Biochemist: The target is a Knr4/Smi1-like domain-containing protein from Gammaproteobacteria: MNSIDLFVKNWGSKSVMVPIKDHDIKELESKLNIFVPDSYKYLISTYGLVHTPNVLTKICDLSSELSEVQDFLSLEDIFSLSKLYEMTGMPKGHILFASDCKGNMFCFKLTDCARQKTDVPVWFFDHDLCTVNKVSQSFIGWLEEFNAL

The starting antibody Fv, numbered sequentially along each chain, is: VH: DVQLQESGPSLVKPSQTLSLTCSVTGDLVRDHPWSWIRKFPGNRLEYMGYVYSPRLTGYNPSLKSRISITRDTSKNQYYLDLNSVTTEDTATYYCANLKRQYWGQGTLVTVSA VL: DIVLTQSPATLSVTPGNSVSLSCRASQSVKPFLHWYQQKSHESPRLLIKYFVLRVSGIPSRFSGSGSGTDFTLSINSVETEDFGMYFCQQSLKRIYTFGGGTKLEIK

Predicted complex (target, then binder):
Amino acid sequence: MNSIDLFVKNWGSKSVMVPIKDHDIKELESKLNIFVPDSYKYLISTYGLVHTPNVLTKICDLSSELSEVQDFLSLEDIFSLSKLYEMTGMPKGHILFASDCKGNMFCFKLTDCARQKTDVPVWFFDHDLCTVNKVSQSFIGWLEEFNAL
Amino acid sequence: DVQLQESGPSLVKPSQTLSLTCSVTGDLVRDHPWSWIRKFPGNRLEYMGYVYSPRLTGYNPSLKSRISITRDTSKNQYYLDLNSVTTEDTATYYCANLKRQYWGQGTLVTVSA
Amino acid sequence: DIVLTQSPATLSVTPGNSVSLSCRASQSVKPFLHWYQQKSHESPRLLIKYFVLRVSGIPSRFSGSGSGTDFTLSINSVETEDFGMYFCQQSLKRIYTFGGGTKLEIK
């Protein structure tokens, strides 16, 4: 079982998940002139927009410094919100893909999406602090941190 | 196909505790933060607070100490308790999830002697 | 606490005319400002999210705009079905707040 499958098994909601169709992903890539990482594409095309409600509780119980993830964004929200979040002082050049419960965002850098890659770093935007910090060297590594909780 | 339904008394006497239940079908209470919102006569809305888990709750400061929002994941329900009510707590009470835009139909609670 | 101040409290309009509803925040909340409509005997209905994004199914006569603290909901050519209450709501802080509302009524 790969790390992505394990992440969904460990943390994914028992609600119905609908895989995102490849055509819809290609449409987003065309609109944004990007290539999403193969690792992220695997997650959403296999499991859909995963909701991970219990990560926050576990992080709080362990007093972990890991930023919790709660929702993967819809393709419409990726398109719309990636630009709008620049209004919070977020630096340009990011693609949002997931959120915590407070509206802070996990993102990729546009420069890492300029061509097809298997995996890319994950960054976290805290809108209260107006900070963007790298939280993992790769999307798979980021999911593995939740698997280790 | 997600439905929220408020239930509880329509009349409560001053100084008593107002207790409401929200029953959820089509989704799991454990999977979301859930809120209570009320609408006063005069059409003002007030966000009362939320519950996410037993340790993760938040309440409007105006209701401080009088309010408790809890859940029972085995019954797929969540609850509002509002202590020491006065006639100014007369309102229509909604259970809701604002991120998903799930709303109950609302229940009118009148506080009167 | 983030206070949202809506004005006017009541707005009387003849159907076919255009109106603007104001919401002012006590601090910068952009883009975490949303607009709701509530008709009599109904639950609130989200019209505009993130102050500018019209929700699917909402008529194009509704639009939103604003800067950090000042937000506007515009209704071009008001229809009879548009009468009711309008609220702004902030989601910058987890304890959300609503504005006091604007009642849109027939002139």

Structural biologist: The structures and binding changes for every variant are computed predictions, not measurements.

Biochemist: With H: and L: marking the antibody's heavy and light chains, and target residues unprefixed, the first candidate is L:K93N. The lysine forms a salt bridge with D128. Does the replacement improve predicted recognition of the target?

Structural biologist: No, predicted recognition worsens greatly, and the starting design remains our reference. The variant has no reliable placement on the target. A short, neutral asparagine probably cannot replace the charge pairing.

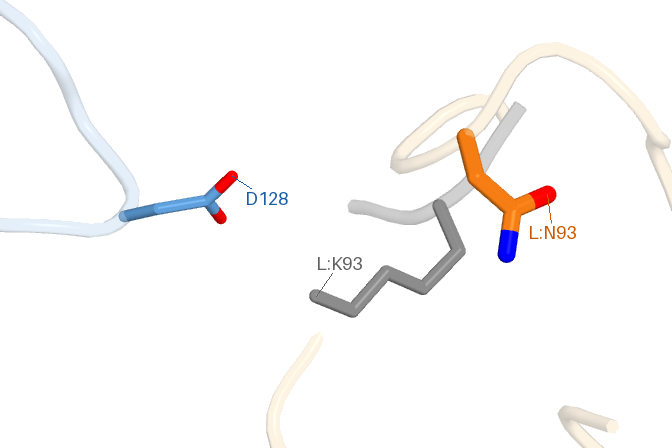
L:K93N beside D128, with the old side chain gray, the new one orange and the target blue. Here and below, any dashes link polar atoms that lie close in one sampled model; the text follows the consensus of the predictions, so the two can differ.

Biochemist: L:Y50 rests against L81. True or false: relative to the reference, L:Y50L is expected to favor binding.

Structural biologist: False; it is expected to disfavor binding strongly. The complex is too uncertain to assign new contacts. Leucine is hydrophobic too, so this helical surface may need the breadth of a ring.

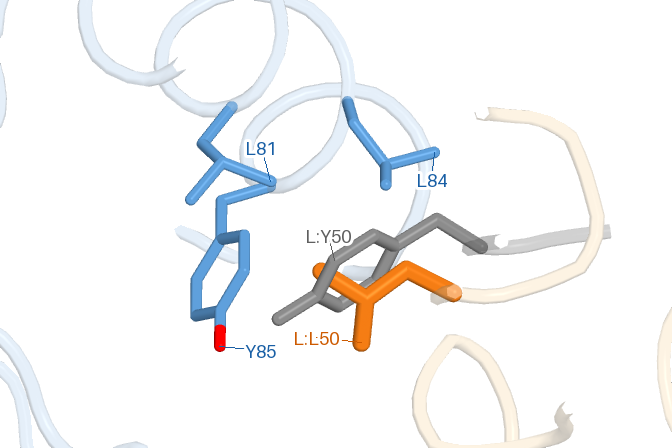
L:Y50L with target residues L81, L84 and Y85.

Biochemist: H:R55 makes a salt bridge with D61. Does the H:R55H variant enhance modelled binding?

Structural biologist: No, it sharply reduces modelled binding and leaves no dependable bound arrangement. Histidine is shorter and mostly uncharged at neutral pH, which likely makes it a poor partner for D61.

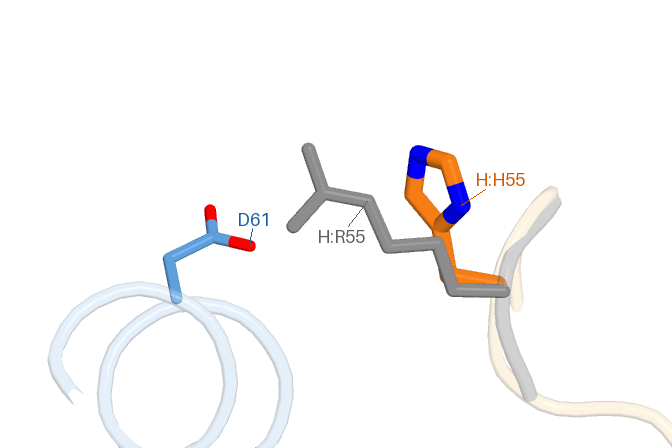
H:R55H near D61, with the variant laid onto the earlier design's pose.

Biochemist: Next, H:R55K comes with H:R30E, whose original arginine only grazes K14, P53 and N54. Is the pair predicted to make this binder stickier?

Structural biologist: No, about equally sticky in the prediction, so the reference stays. H:K55 keeps the bridge to D61, and H:E30 just brushes P53. Taken with the histidine result, this suggests that position 55 needs a long, positive side chain.

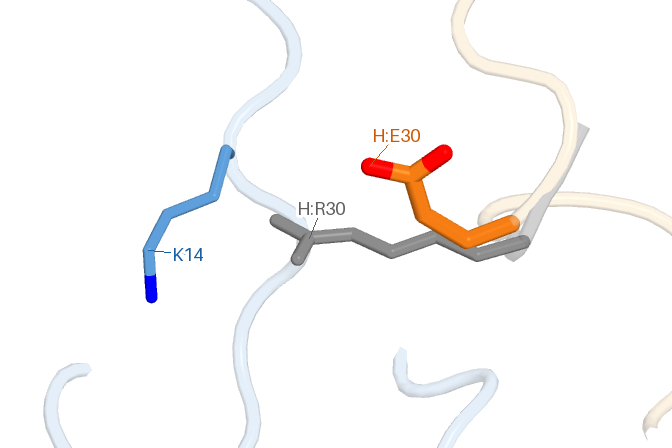
H:R30E with target residue K14.

Biochemist: L:F32 lies against Y85 and H127. Does L:F32Y confer improved recognition in the model?

Structural biologist: No, modelled recognition is far worse, with no trustworthy geometry to inspect. Tyrosine adds only a hydroxyl, so I suspect the site lacks either room or a hydrogen-bond partner for it.

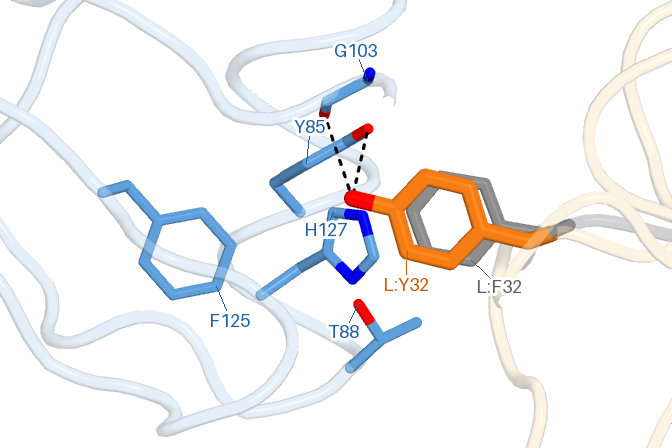
L:F32Y among target residues Y85, T88, G103, F125 and H127.

Biochemist: H:Y52 packs against P53, L56 and Q70, and hydrogen-bonds to Q70 and the P53 backbone. True or false: H:Y52V would favor predicted binding.

Structural biologist: False; predicted binding weakens. Valine retains only the L56 contact. Elsewhere, H:R100 gains a hydrogen bond to H51, while H:D31 loses its backbone bond to that residue. Tyrosine probably suits this spot because it supplies both a broad packing face and a polar tip.

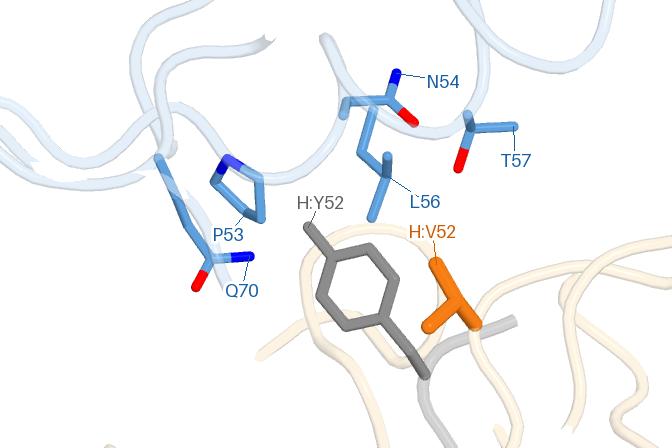
H:Y52V with target residues P53, N54, L56, T57 and Q70.

Biochemist: L:K49, a framework residue, forms a salt bridge with D77. Does the L:K49N variant enhance computed binding?

Structural biologist: No, computed binding falls steeply, and the antibody cannot be placed with confidence. Losing the charge opposite D77 is the likely cause, even though this position lies outside the binding loops.

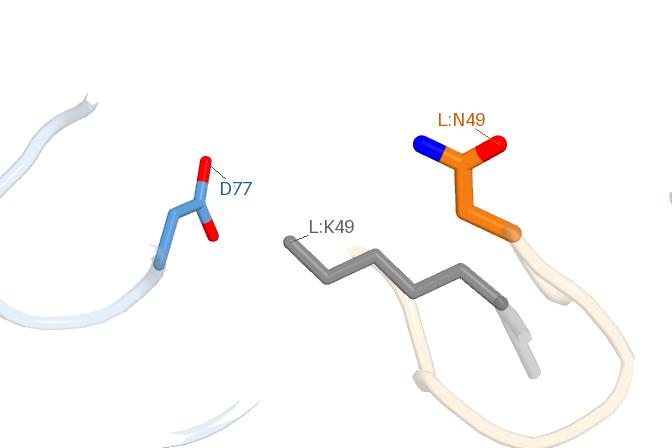
L:K49N with target residue D77.

Biochemist: Another candidate combines L:K49A at that position with L:K30P, replacing a lysine that leans on M87. Should we expect a stickier binder?

Structural biologist: No, it is predicted to be much less sticky, with no convincing complex. That fits a need for the D77 bridge, but proline could also distort the first light-chain loop, and I cannot separate the effects.

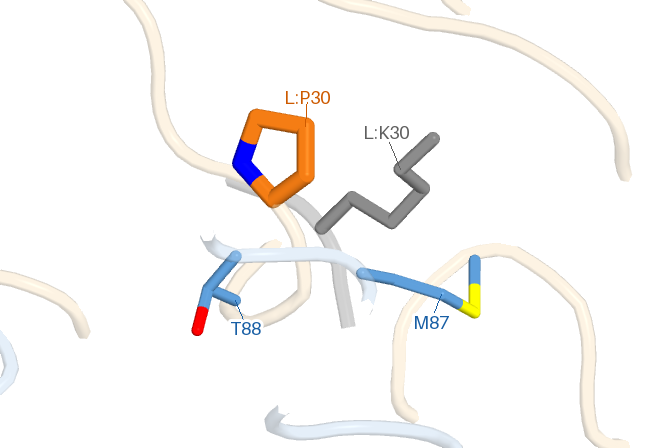
L:K30P with target residues M87 and T88.

Biochemist: H:L56 touches the target's L56 and C60, while L:Y50 meets L81. Do H:L56D and L:Y50D together improve predicted recognition?

Structural biologist: No, predicted recognition worsens greatly, and the new contacts are unresolved. Both replacements put a carboxylate against a nonpolar surface, where shedding water is probably costly. Either or both could be responsible.

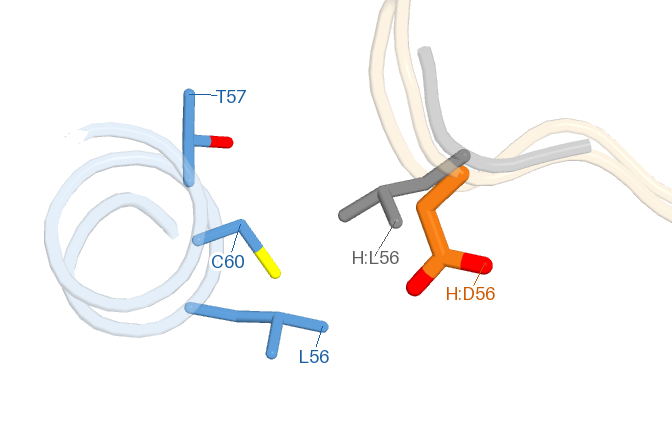
H:L56D near the target's L56, T57 and C60, with the variant laid onto the earlier design's pose.

Biochemist: H:L28 has no consistent target contact, and H:R30 only skims K14, P53 and N54. True or false: H:L28Y with H:R30E is expected to favor binding.

Structural biologist: True, predicted binding improves, and this candidate becomes the reference. H:Y28 packs against K14, while H:E30 lightly touches P53 and N54. A ring lying along the lysine's hydrocarbon stem is a plausible gain, but neither replacement appears alone, so the credit stays with the pair.

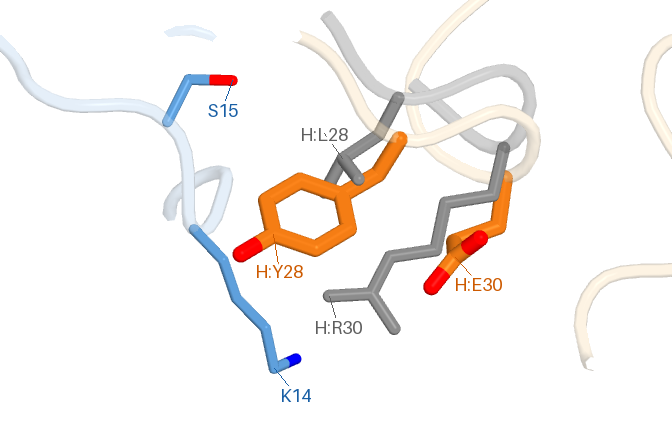
H:R30E and H:L28Y with target residues K14 and S15.

Biochemist: In this reference, H:L56 contacts the target's L56, T57 and C60, and L:F51 contacts L84. Does combining H:L56I with L:F51Y enhance modelled binding?

Structural biologist: No, it reduces modelled binding, so neither is kept. H:I56 holds L56 and C60 but loses T57, and L:Y51 still meets L84. The altered branching or the added hydroxyl might fit less well; these small contact changes don't settle which.

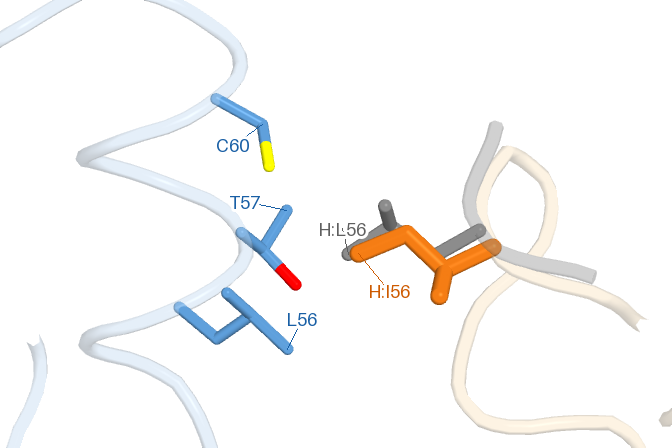
H:L56I with target residues L56, T57 and C60.

Biochemist: H:D31 now sits against S13 and P53, and its backbone hydrogen-bonds to H51. Is H:D31E predicted to make the binder stickier?

Structural biologist: Yes, stickier by prediction, and it joins the reference. Glutamate keeps those contacts, packs against K14, and hydrogen-bonds to S13 and the K14 backbone. Elsewhere, L:F51 picks up M87 and L:R94 picks up K102. The charge is unchanged, so extra reach is the likely advantage.

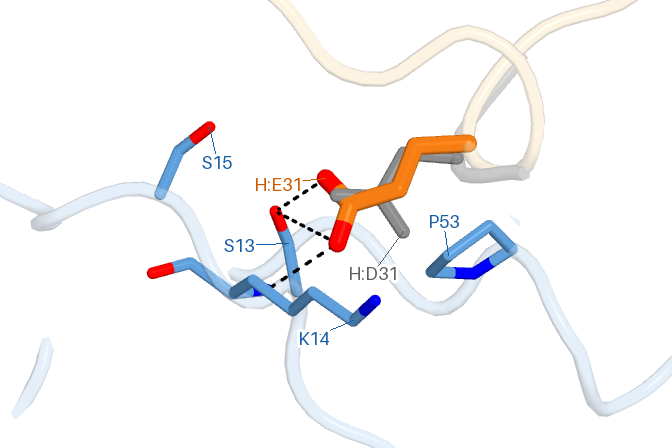
H:D31E with target residues S13, K14, S15 and P53.

Biochemist: H:P33 makes no lasting contact with the target. Does H:P33F confer improved recognition in the prediction?

Structural biologist: Yes, predicted recognition improves greatly, making this the new reference. The phenylalanine packs against L56 and C101, while L:R94 trades its K102 contact for a hydrogen bond to the C101 backbone. The ring probably fills unused hydrophobic space, although removing proline may also let the loop adjust.

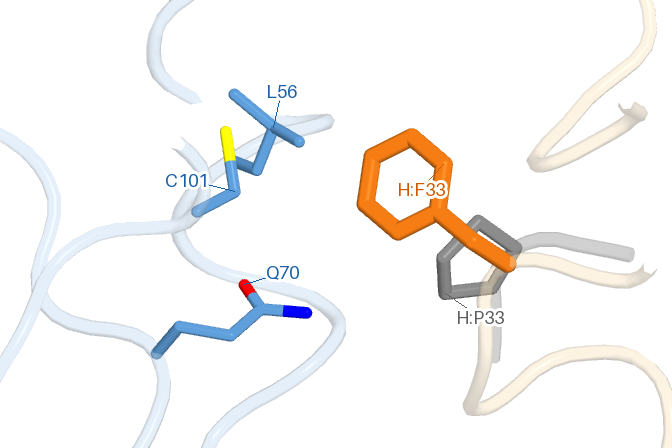
H:P33F with target residues L56, Q70 and C101.

Biochemist: H:E31 engages S13, K14, H51 and P53. True or false: relative to the reference, H:E31N would favor computed binding.

Structural biologist: False; computed binding declines, and glutamate stays. Asparagine still contacts H51 and P53 and gains a hydrogen bond to S15, but gives up S13 and K14. Like aspartate, it may be too short to engage that loop fully, and the lost charge could matter too.

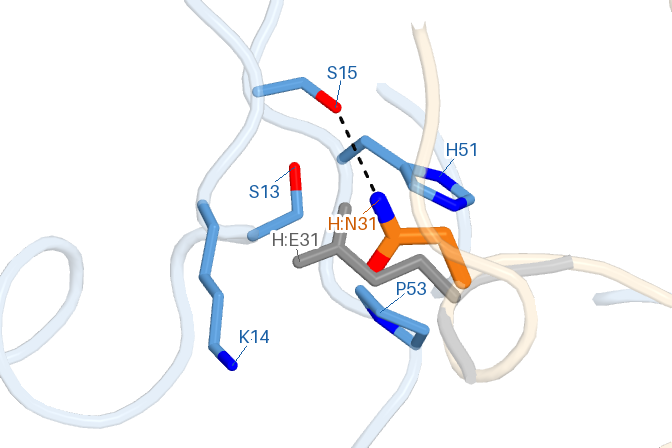
H:E31N with target residues S13, K14, S15, H51 and P53.

Biochemist: H:H32 rests on H51, and H:L56 on the target's L56 and C60. Does the candidate with H:H32K and H:L56P enhance predicted binding?

Structural biologist: No, it reduces predicted binding severely. H:K32 scarcely reaches H51, and H:P56 has no stable contact. H:P54 gains T57, but H:F33 loses the target's L56. Packing appears to loosen across both heavy-chain loops, though neither replacement can be singled out.

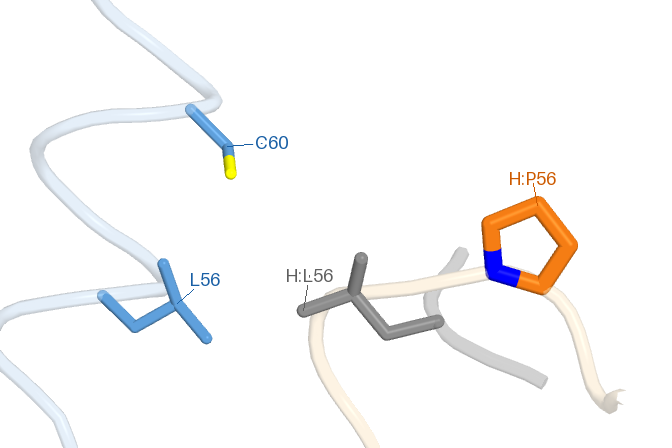
H:L56P with target residues L56 and C60.

Biochemist: Which design comes out best overall?

Structural biologist: The one carrying H:L28Y, H:R30E, H:D31E and H:P33F, which has a confidently modelled interface and is predicted to bind far better than the start: VH: DVQLQESGPSLVKPSQTLSLTCSVTGDYVEEHFWSWIRKFPGNRLEYMGYVYSPRLTGYNPSLKSRISITRDTSKNQYYLDLNSVTTEDTATYYCANLKRQYWGQGTLVTVSA VL: DIVLTQSPATLSVTPGNSVSLSCRASQSVKPFLHWYQQKSHESPRLLIKYFVLRVSGIPSRFSGSGSGTDFTLSINSVETEDFGMYFCQQSLKRIYTFGGGTKLEIK

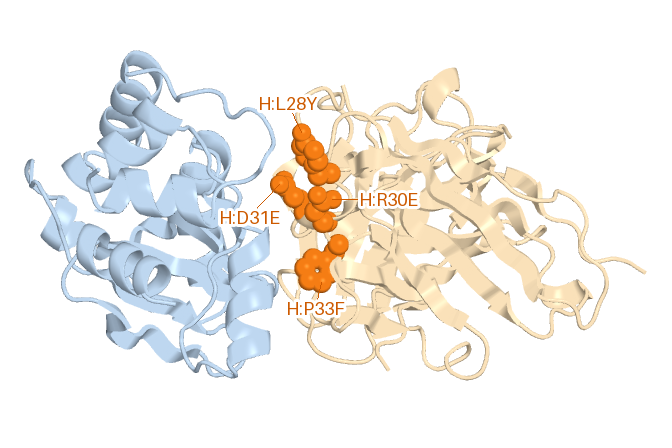
The whole final complex, with the target pale blue, the binder pale orange and side chains that differ from the start as orange spheres.

Biochemist: What does this target want from a binder?

Structural biologist: The predictions favor hydrophobic packing around the target's L56, supplied by an aromatic H:F33, by H:L56, and by H:Y52, which also hydrogen-bonds to Q70 and the P53 backbone. At the S13 and K14 loop, they favor the reach of H:E31, alongside the ring of H:Y28 and an acidic H:E30, which forms a salt bridge with K14 in the final model. On the light chain, they favor rings at L:F32, against Y85 and H127, and L:Y50, against L81 and L84.

They also favor long, positive side chains opposite the target's aspartates: L:K49 at D77, and H:R55 or H:K55 at D61. L:K93 looks worth keeping, although its D128 bridge is not among the final contacts. H:K99 and H:R100 both pair with D71, but no candidate tests them.

The predictions argue against neutralizing the tested salt bridges, shrinking the contacting rings or adding a hydroxyl to L:F32. On the less direct evidence of paired replacements, they also discourage acids or proline in place of hydrophobic packing residues.